The target was the ferrous-iron efflux pump FieF from Sporotomaculum syntrophicum, possibly just one domain of it. The site covered a helix face, the neighboring strands and nearby loops, and the binder was a nanobody (VHH). Nobody measured binding: every structure and outcome here was computed.

Target sequence: MVALLIVKEAGDLCRNAFDYLLDSKLTDTEEAKIIAVIEKHGDKFKGFHKLKTRKSGNMRHIDFHITVDPYTTALELHEITGCLKKAMWEEFQNTRVNIHVDPVGEEDQ

Starting binder: QVQLVESGGGLVQPGGSLRLSCAASGSIDKYNPRGWYRQAPGKQRELVAHILYAGGALYADSVKGRFTISRDNAKNTVYLQMNSLKPEDTAVYYCNENRYFNANRLVDYEGEYASWGQGTQVTVSS

Folding the sequences together gives this model.
């Protein structure tokens, strides 16, 4: 009983340490939370794409593109991206968020 | 390219229920919103419901409280549970995939890119 638990815990610890030594993608659960945050604010933009996630040490890196109306002002963009970054920081500690803005029709460039 | 296949249509009496399914395969963007449309004879296709990747769902006023959209992201499949069916719900039901959405309003982006299935017939009659 105790020996099996120790082997399991040692295995988990080794796997976690391995992930810290190598850059790795965030878990499916973490990515689902990221997408929920993006979509919750989706009345301010038209869509998102090119979501890329990775964890390097204890820092999460979240990169994605949002699609906006071409006539969105710089002030509006600042508020939209700031709101998204704040929401991500509330969900995840030690997070760097990069948000790229694409006008409608320019998403694939 | 994306391939969408609807199923689960049929003939049902008023007040009955049906559950539609739409499986997606091929080169799908799994994060894209999914939707259900319907087209009755002699009418334009209309947006019935859409659902976002994380499960946020919106409905046309004509189906609120009777229809429920859901998605299984692991299977790339969306469902439409239709309860309390009425004769005016008779239509061919189509699922789609679109890259654009609004989280708070049901917006029809039919002028933008969308992938469509071939449809499944739903008939509500005595």
């Amino acid at each position: 009983m105790v020996a099996l638990l120790i082997v399991k815990e040692a295995g988990d610890l080794c796997r976690n340490a391995f992930d810290y030594l190598l850059d790795s993608k965030l878990t499916d659960t973490e990515e689902a939370k990221i997408i929920a945050v993006i979509e919750k604010h989706g009345d301010k933009f038209k869509g998102f794409h090119k979501l890329k996630t990775r964890k390097s040490g204890n820092m999460r890196h979240i990169d994605f593109h949002i699609t906006v109306d071409p006539y969105t002002t710089a002030l509006e963009l600042h508020e939209i991206t700031g709101c998204l970054k704040k929401a991500m920081w509330e969900e995840f500690q030690n997070t760097r968020v990069n948000i790229h803005v694409d006008p409608v029709g320019e998403e694939d460039q | 390219q994306v391939q969408l296949v609807e199923s689960g249509g049929g003939l049902v009496q008023p007040g009955g229920s049906l559950r539609l399914s739409c499986a997606a395969s091929g080169s799908i963007d799994k994060y894209n919103p999914r939707g259900w449309y319907r087209q009755a004879p002699g009418k334009q296709r209309e947006l019935v419901a859409h659902i976002l990747y994380a499960g946020g769902a919106l409905y046309a006023d004509s189906v609120k409280g009777r229809f429920t959209i859901s998605r299984d992201n692991a299977k790339n499949t969306v469902y439409l549970q239709m309860n309390s069916l009425k004769p005016e719900d008779t239509a061919v039901y189509y699922c789609n995939e679109n890259r654009y959405f609004n989280a708070n309003r049901l917006v029809d982006y039919e002028g933008e890119y969308a992938s469509w299935g071939q449809g499944t017939q739903v008939t509500v009659s005595s």

Numbering runs sequentially along each chain, not by an antibody scheme. At the start, binder Y31 in CDR1 lay against target I35 and F48, CDR2 met the helix around target E39, and CDR3 reached from target G42 and K46 to E107. Each trial was compared with the reference, the best design up to then, beginning with this one.

## Trial 1: CDR2 and CDR3

After L52->R + A54->K + Y100->N + A103->S, the binder was predicted to show a large loss in affinity. Binder L52 and A54 had rested on the target helix, A103 on target G42, and Y100 on target K46, T67 and E107. The variant could not be placed reliably. Positive charges might seem to suit target E39, but their bulk or the loss of the Y100 ring may have outweighed any attraction.

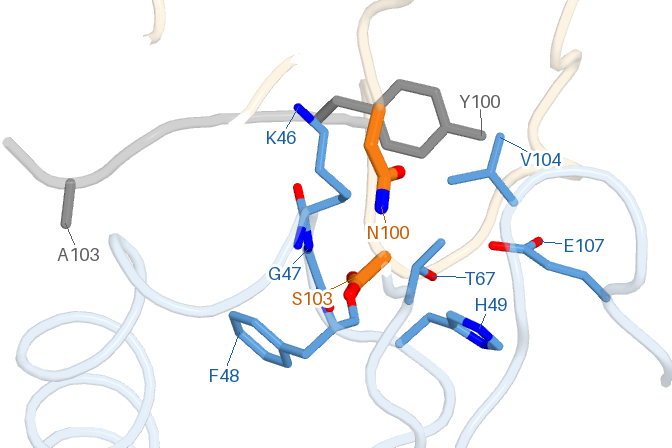
Y100->N + A103->S near target K46, T67 and E107, with old side chains gray, new ones orange and target residues blue. Only one of the repeated predictions is pictured each time, with dashes for its possible hydrogen bonds; a bond that most other predictions lack is treated as absent in the text.

## Trial 2: CDR2 and CDR3

The modeled complex suggested that G56->K + G111->D tightened binding. Neither position touched the target consistently, before or after, and binder R99 stopped packing against target E107. The contacts did not explain the gain, though replacing glycines can stiffen loops. Both swaps entered the reference.

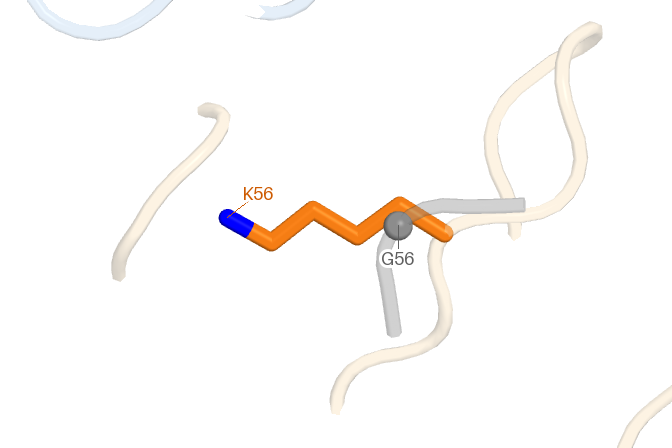
G56->K, with no target residue near enough to draw.

## Trial 3: CDR3

F101->G + N102->Q was expected to lower affinity sharply. Binder F101 had covered target G42, G47 and F48 and made a backbone hydrogen bond to target K46, which glycine only grazed. Binder Q102 took over that bond and lay along target F45 to F48, while binder A103 lost its packing on G42. The loop apparently shifted, with glutamine a poor substitute for the ring.

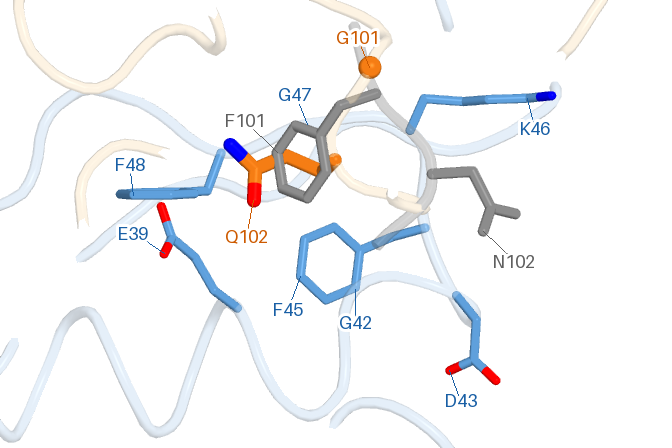
F101->G + N102->Q beside target G42, D43 and F45 to F48.

## Trial 4: CDR1 and CDR3

With D29->N + F101->D, predicted affinity fell far below the reference. Binder D29 had only brushed target H49 and K50, whereas F101 sat against target G47 and F48. No dependable complex emerged. A carboxylate on that largely nonpolar patch was the likelier cause, since burying a charge is costly.

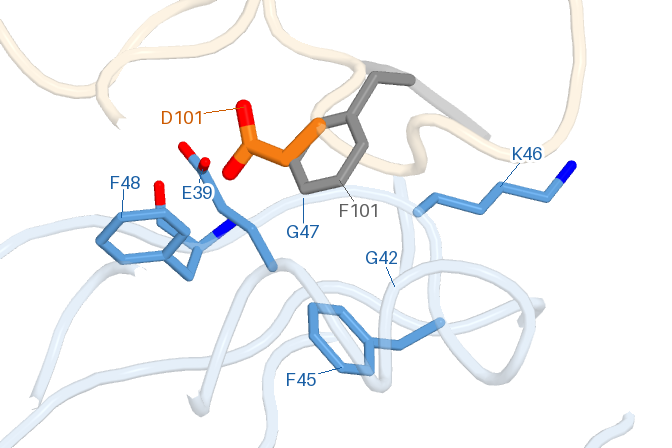
F101->D, laid onto the earlier design's pose, near target K46, G47 and F48.

## Trial 5: CDR1 and CDR2

Modeling suggested that Y31->F + L52->G loosened binding greatly. Binder F31 kept the tyrosine's packing on target I35, F48 and L51, but G52 all but lost the leucine's contact with target E39. Binder A54 lost its backbone hydrogen bond to E39, and binder F101 moved from target G42 and G47 toward E39. This pointed to the missing leucine, although the lost hydroxyl could also have mattered.

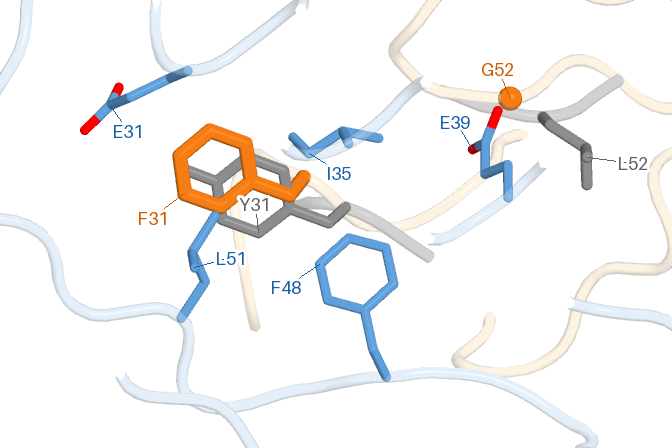
Y31->F + L52->G with target E31, I35, E39, F48 and L51.

## Trial 6: CDR2 and CDR3

Y53->D + Y100->L was expected to reduce affinity severely. Binder Y53 had packed on target I35, and Y100 had spanned target K46, T67, V104 and E107, hydrogen bonding to the last. The variant's position was uncertain. Aspartate would bring negative charge near target E39, and leucine has no side-chain donor for E107.

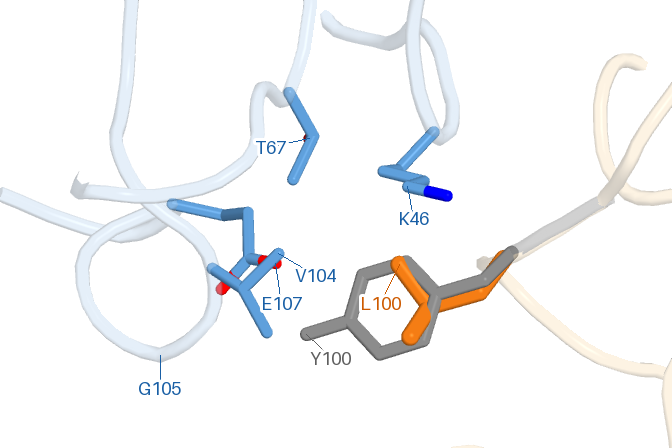
Y100->L among target K46, T67, V104 and E107.

## Trial 7: CDR1 and CDR2

After Y31->E + A54->G, the binder showed a large computed loss in affinity, with no trustworthy pose. Binder Y31 had covered target I35, F48 and L51, a hydrophobic patch ill suited to glutamate, especially with the target's own E31 nearby. Glycine also removed the methyl group that binder A54 had set against target A36.

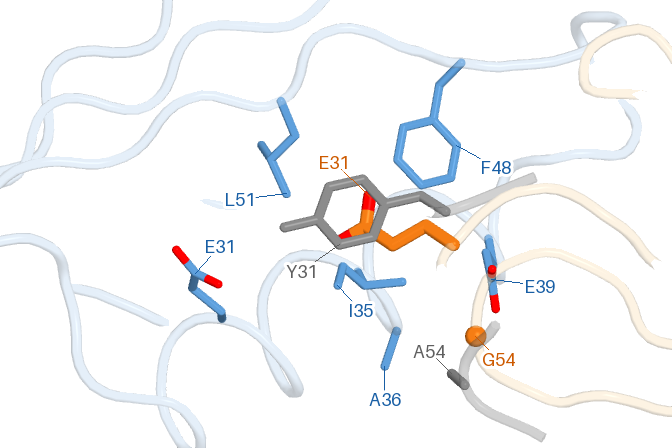
Y31->E + A54->G, laid onto the earlier design's pose, near target I35, A36, F48 and L51.

## Trial 8: All three CDRs

The prediction for D29->G + Y53->L + F101->R + A103->R was much looser binding. Binder D29 had made little contact, but Y53 had leaned on target I35, and F101 and A103 on target G42. No reliable pose was found. Long, charged arginines probably fitted badly so close to the target backbone.

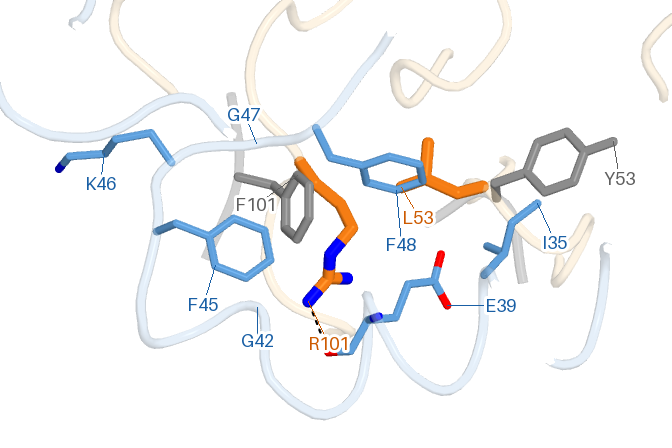
Y53->L + F101->R near target I35, E39, G42 and F48.

## Trial 9: CDR2 and CDR3

L52->H + A54->W + Y100->L + Y109->W was expected to lower affinity greatly, and the variant had no well-defined placement. Tryptophan may have been too large where binder A54 met target A36, and leucine again gave up the Y100 hydrogen bond to target E107. The effects of replacing binder L52 on target E39 and binder Y109 on target K46 could not be separated from these.

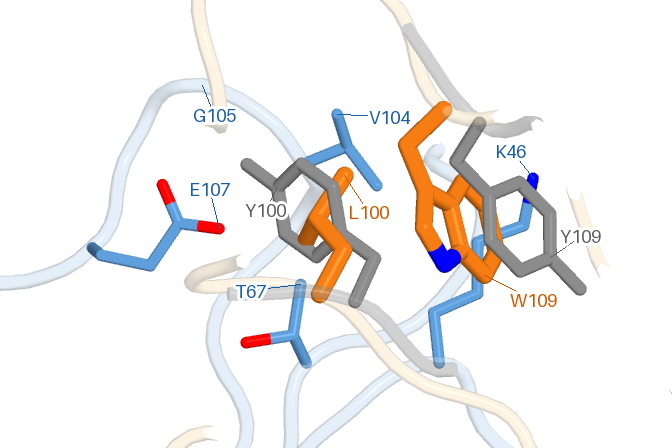
Y100->L + Y109->W, laid onto the earlier design's pose, near target K46, T67 and E107.

## Trial 10: All three CDRs

After Y31->F + Y53->F + R99->H + N104->V, the binder was predicted to lose much of its affinity. Binder R99 had formed a salt bridge with target E107, and binder N104 a hydrogen bond with target D43. The pose became doubtful even though rings remained at both positions that had faced target I35, suggesting that the polar groups mattered too.

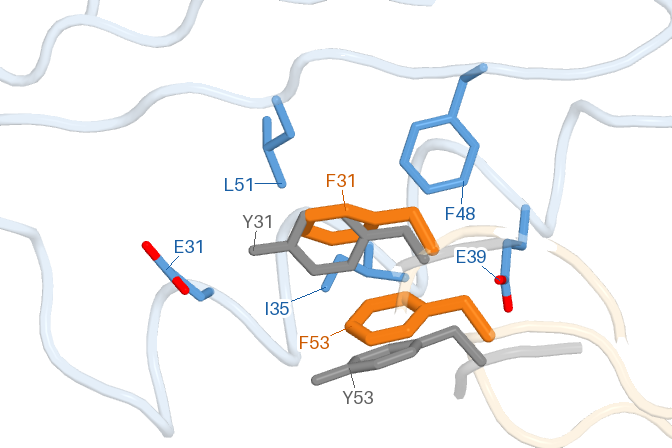
Y31->F + Y53->F, laid onto the earlier design's pose, near target E31, I35 and F48.

## Trial 11: CDR1 and CDR3

The model suggested that D29->S + Y100->F + F101->Y + A103->G weakened binding drastically, leaving no credible pose. These modest swaps removed the hydroxyl with which binder Y100 could bond to target E107, added one near target G47 and F48, and trimmed the side chain on target G42. CDR3 may have needed a precise fit.

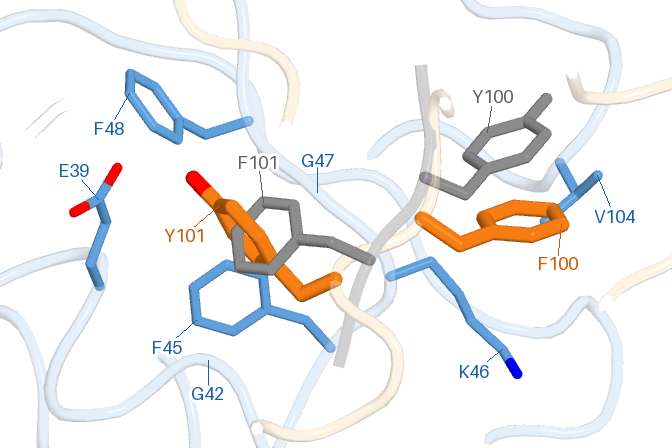
Y100->F + F101->Y near target G42, K46, F48 and V104.

## Trial 12: CDR2 and CDR3

L52->F + F101->L was expected to cut affinity steeply. Binder L52 had packed on target E39, and F101 on target G42, G47 and F48. Both positions stayed hydrophobic, yet the binder found no convincing position, so shape probably counted as well as greasiness.

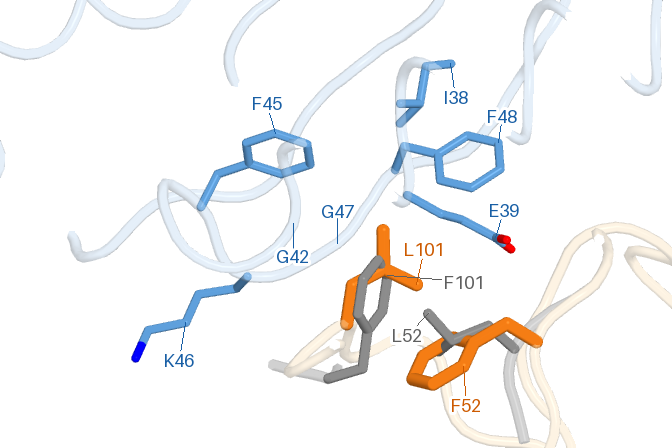
L52->F + F101->L near target I38, E39, G47 and F48.

## Trial 13: CDR1 and CDR3

After D29->F + N32->Y + R105->E + V107->I, the binder showed a predicted gain in affinity. Binder D29 and N32 had scarcely reached the target, but F29 packed along target F48, H49, K50 and L51, and Y32 met target H49. Binder positions 105 and 107 had no lasting contact.

The added aromatic surface plausibly outweighed the loss of the binder R99 salt bridge to target E107 and of some packing by binder Y100 and F101. All four swaps were carried forward.

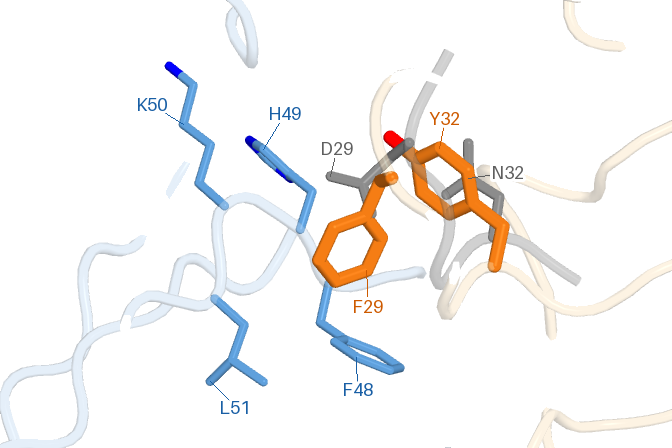
D29->F + N32->Y beside target F48, H49, K50 and L51.

## Trial 14: CDR2 and CDR3

Modeling indicated that A54->D + F101->Y loosened binding greatly, and gave no secure pose. Binder A54 had packed on target A36 and bonded through its backbone to target E39, so aspartate there risked repulsion. Tyrosine added a polar tip to the ring that had rested on target G47 and F48.

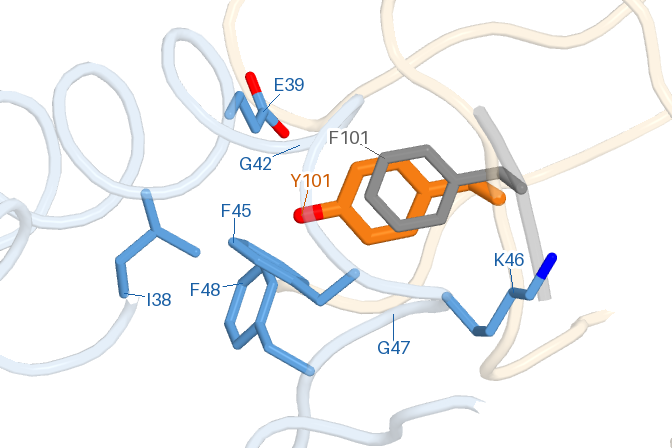
F101->Y near target E39, G42, G47 and F48.

## Trial 15: CDR3

F101->Y + A103->H was expected to lower affinity by a wide margin. Binder Y101 kept the backbone bond to target K46 and the packing on G47, but lost F48. Binder H103 traded alanine's backbone bond to target G42 for a bond to the backbone of E39, and spread onto K40 and D43. Binder N104 and Y109 lost their packing on target D43 and K46, suggesting that the extra bulk displaced the loop.

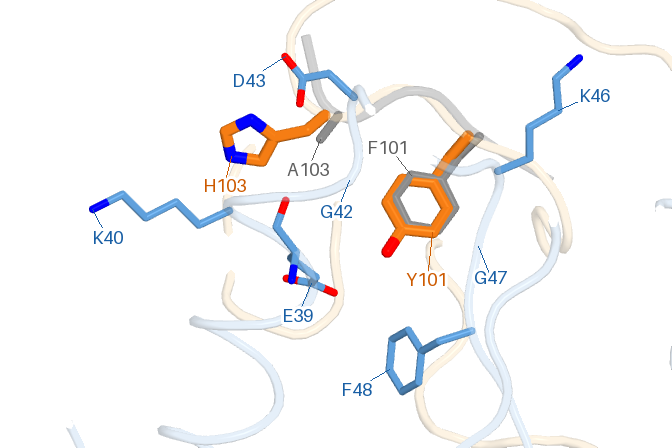
F101->Y + A103->H with target E39, K40, G42, D43 and K46 to F48.

## Trial 16: All three CDRs

After F29->S + Y32->N + L58->N + D111->G, computed affinity dropped far below the reference. Binder S29 and N32 no longer held the target's F48 to L51 stretch, while positions 58 and 111 made no regular contact either way. Renewed packing of binder R99 on target E107 and F101 on target G42 did not compensate. The result supported a role for the CDR1 rings without isolating them.

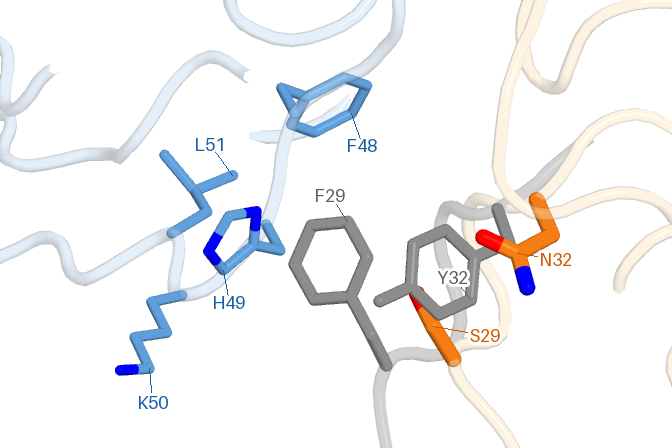
F29->S + Y32->N beside target F48, H49, K50 and L51.

## Trial 17: CDR1 and CDR2

The modeled complex suggested that I28->T + L58->N tightened binding. Both swaps made hydrophobic positions polar, and neither site was in sustained contact with the target before or after. Binder R99 regained its salt bridge with target E107, so any benefit was presumably indirect. Both joined the reference.

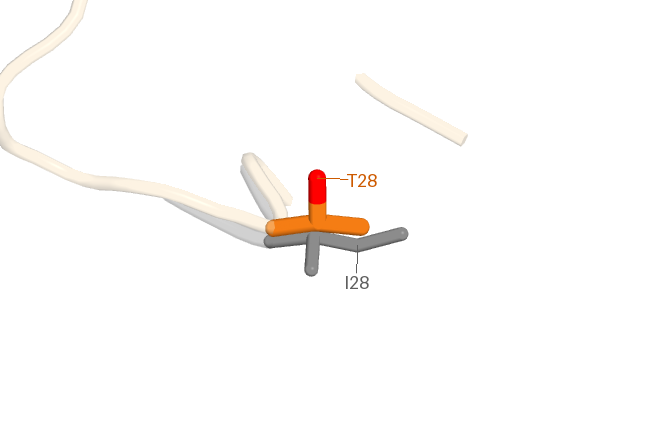
I28->T, with no target residue within drawing range.

## Trial 18: All three CDRs

F29->T + Y53->N + Y100->F + F101->I was expected to lower affinity heavily, and the binder could not be positioned with confidence. The swaps removed the rings that had covered target F48 to L51, I35 and G47, along with the hydroxyl facing target E107. Any of these losses could have contributed.

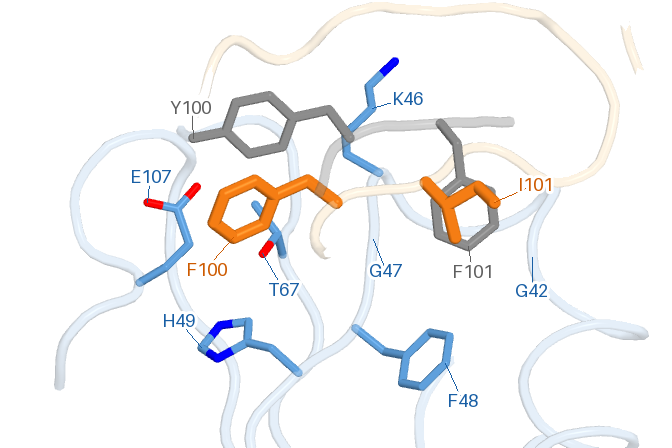
Y100->F + F101->I near target K46, F48, T67 and E107.

## What the target wants

The best design came from trial 17. It had a confidently modeled interface and was predicted to bind far better than the start, carrying I28->T + D29->F + N32->Y + G56->K + L58->N + R105->E + V107->I + G111->D.

Final binder: QVQLVESGGGLVQPGGSLRLSCAASGSTFKYYPRGWYRQAPGKQRELVAHILYAGKANYADSVKGRFTISRDNAKNTVYLQMNSLKPEDTAVYYCNENRYFNANELIDYEDEYASWGQGTQVTVSS

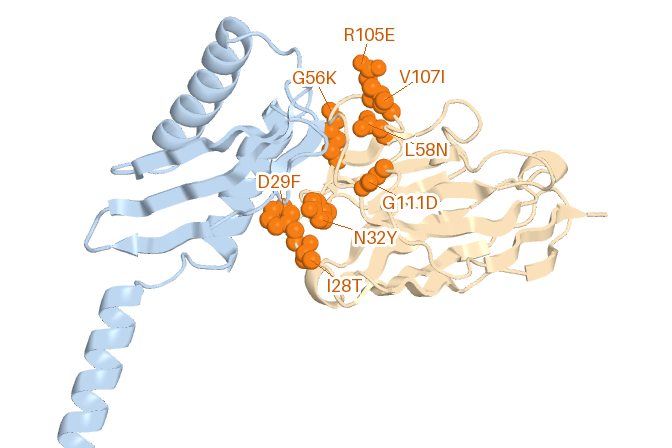
The whole final complex, target pale blue and binder pale orange, with side chains that differ from the start as orange spheres.

The predictions favored aromatic cover in CDR1: binder F29 along target F48 to L51, Y32 on target H49, and Y31 on target I35, F48 and L51, with a hydrogen bond to target E31. Against the helix they favored binder L52, aromatic Y53 and small A54, the latter two bonding through their backbones to target E39.

In CDR3 they favored binder R99 and Y100 for a salt bridge and a hydrogen bond to target E107. They also favored F101 on target G47 and F48 and a small A103 on target G42, with backbone bonds to K46 and G42 respectively. Binder N102 and N104 rested on target D43, and Y109 on target K46.

The predictions argued against charge on the hydrophobic patches, bulk at binder 54 or 103, and even conservative changes to Y100 or F101, though every such swap came with others. Predicted gains came from leaving this core intact and changing its edges or positions outside the interface.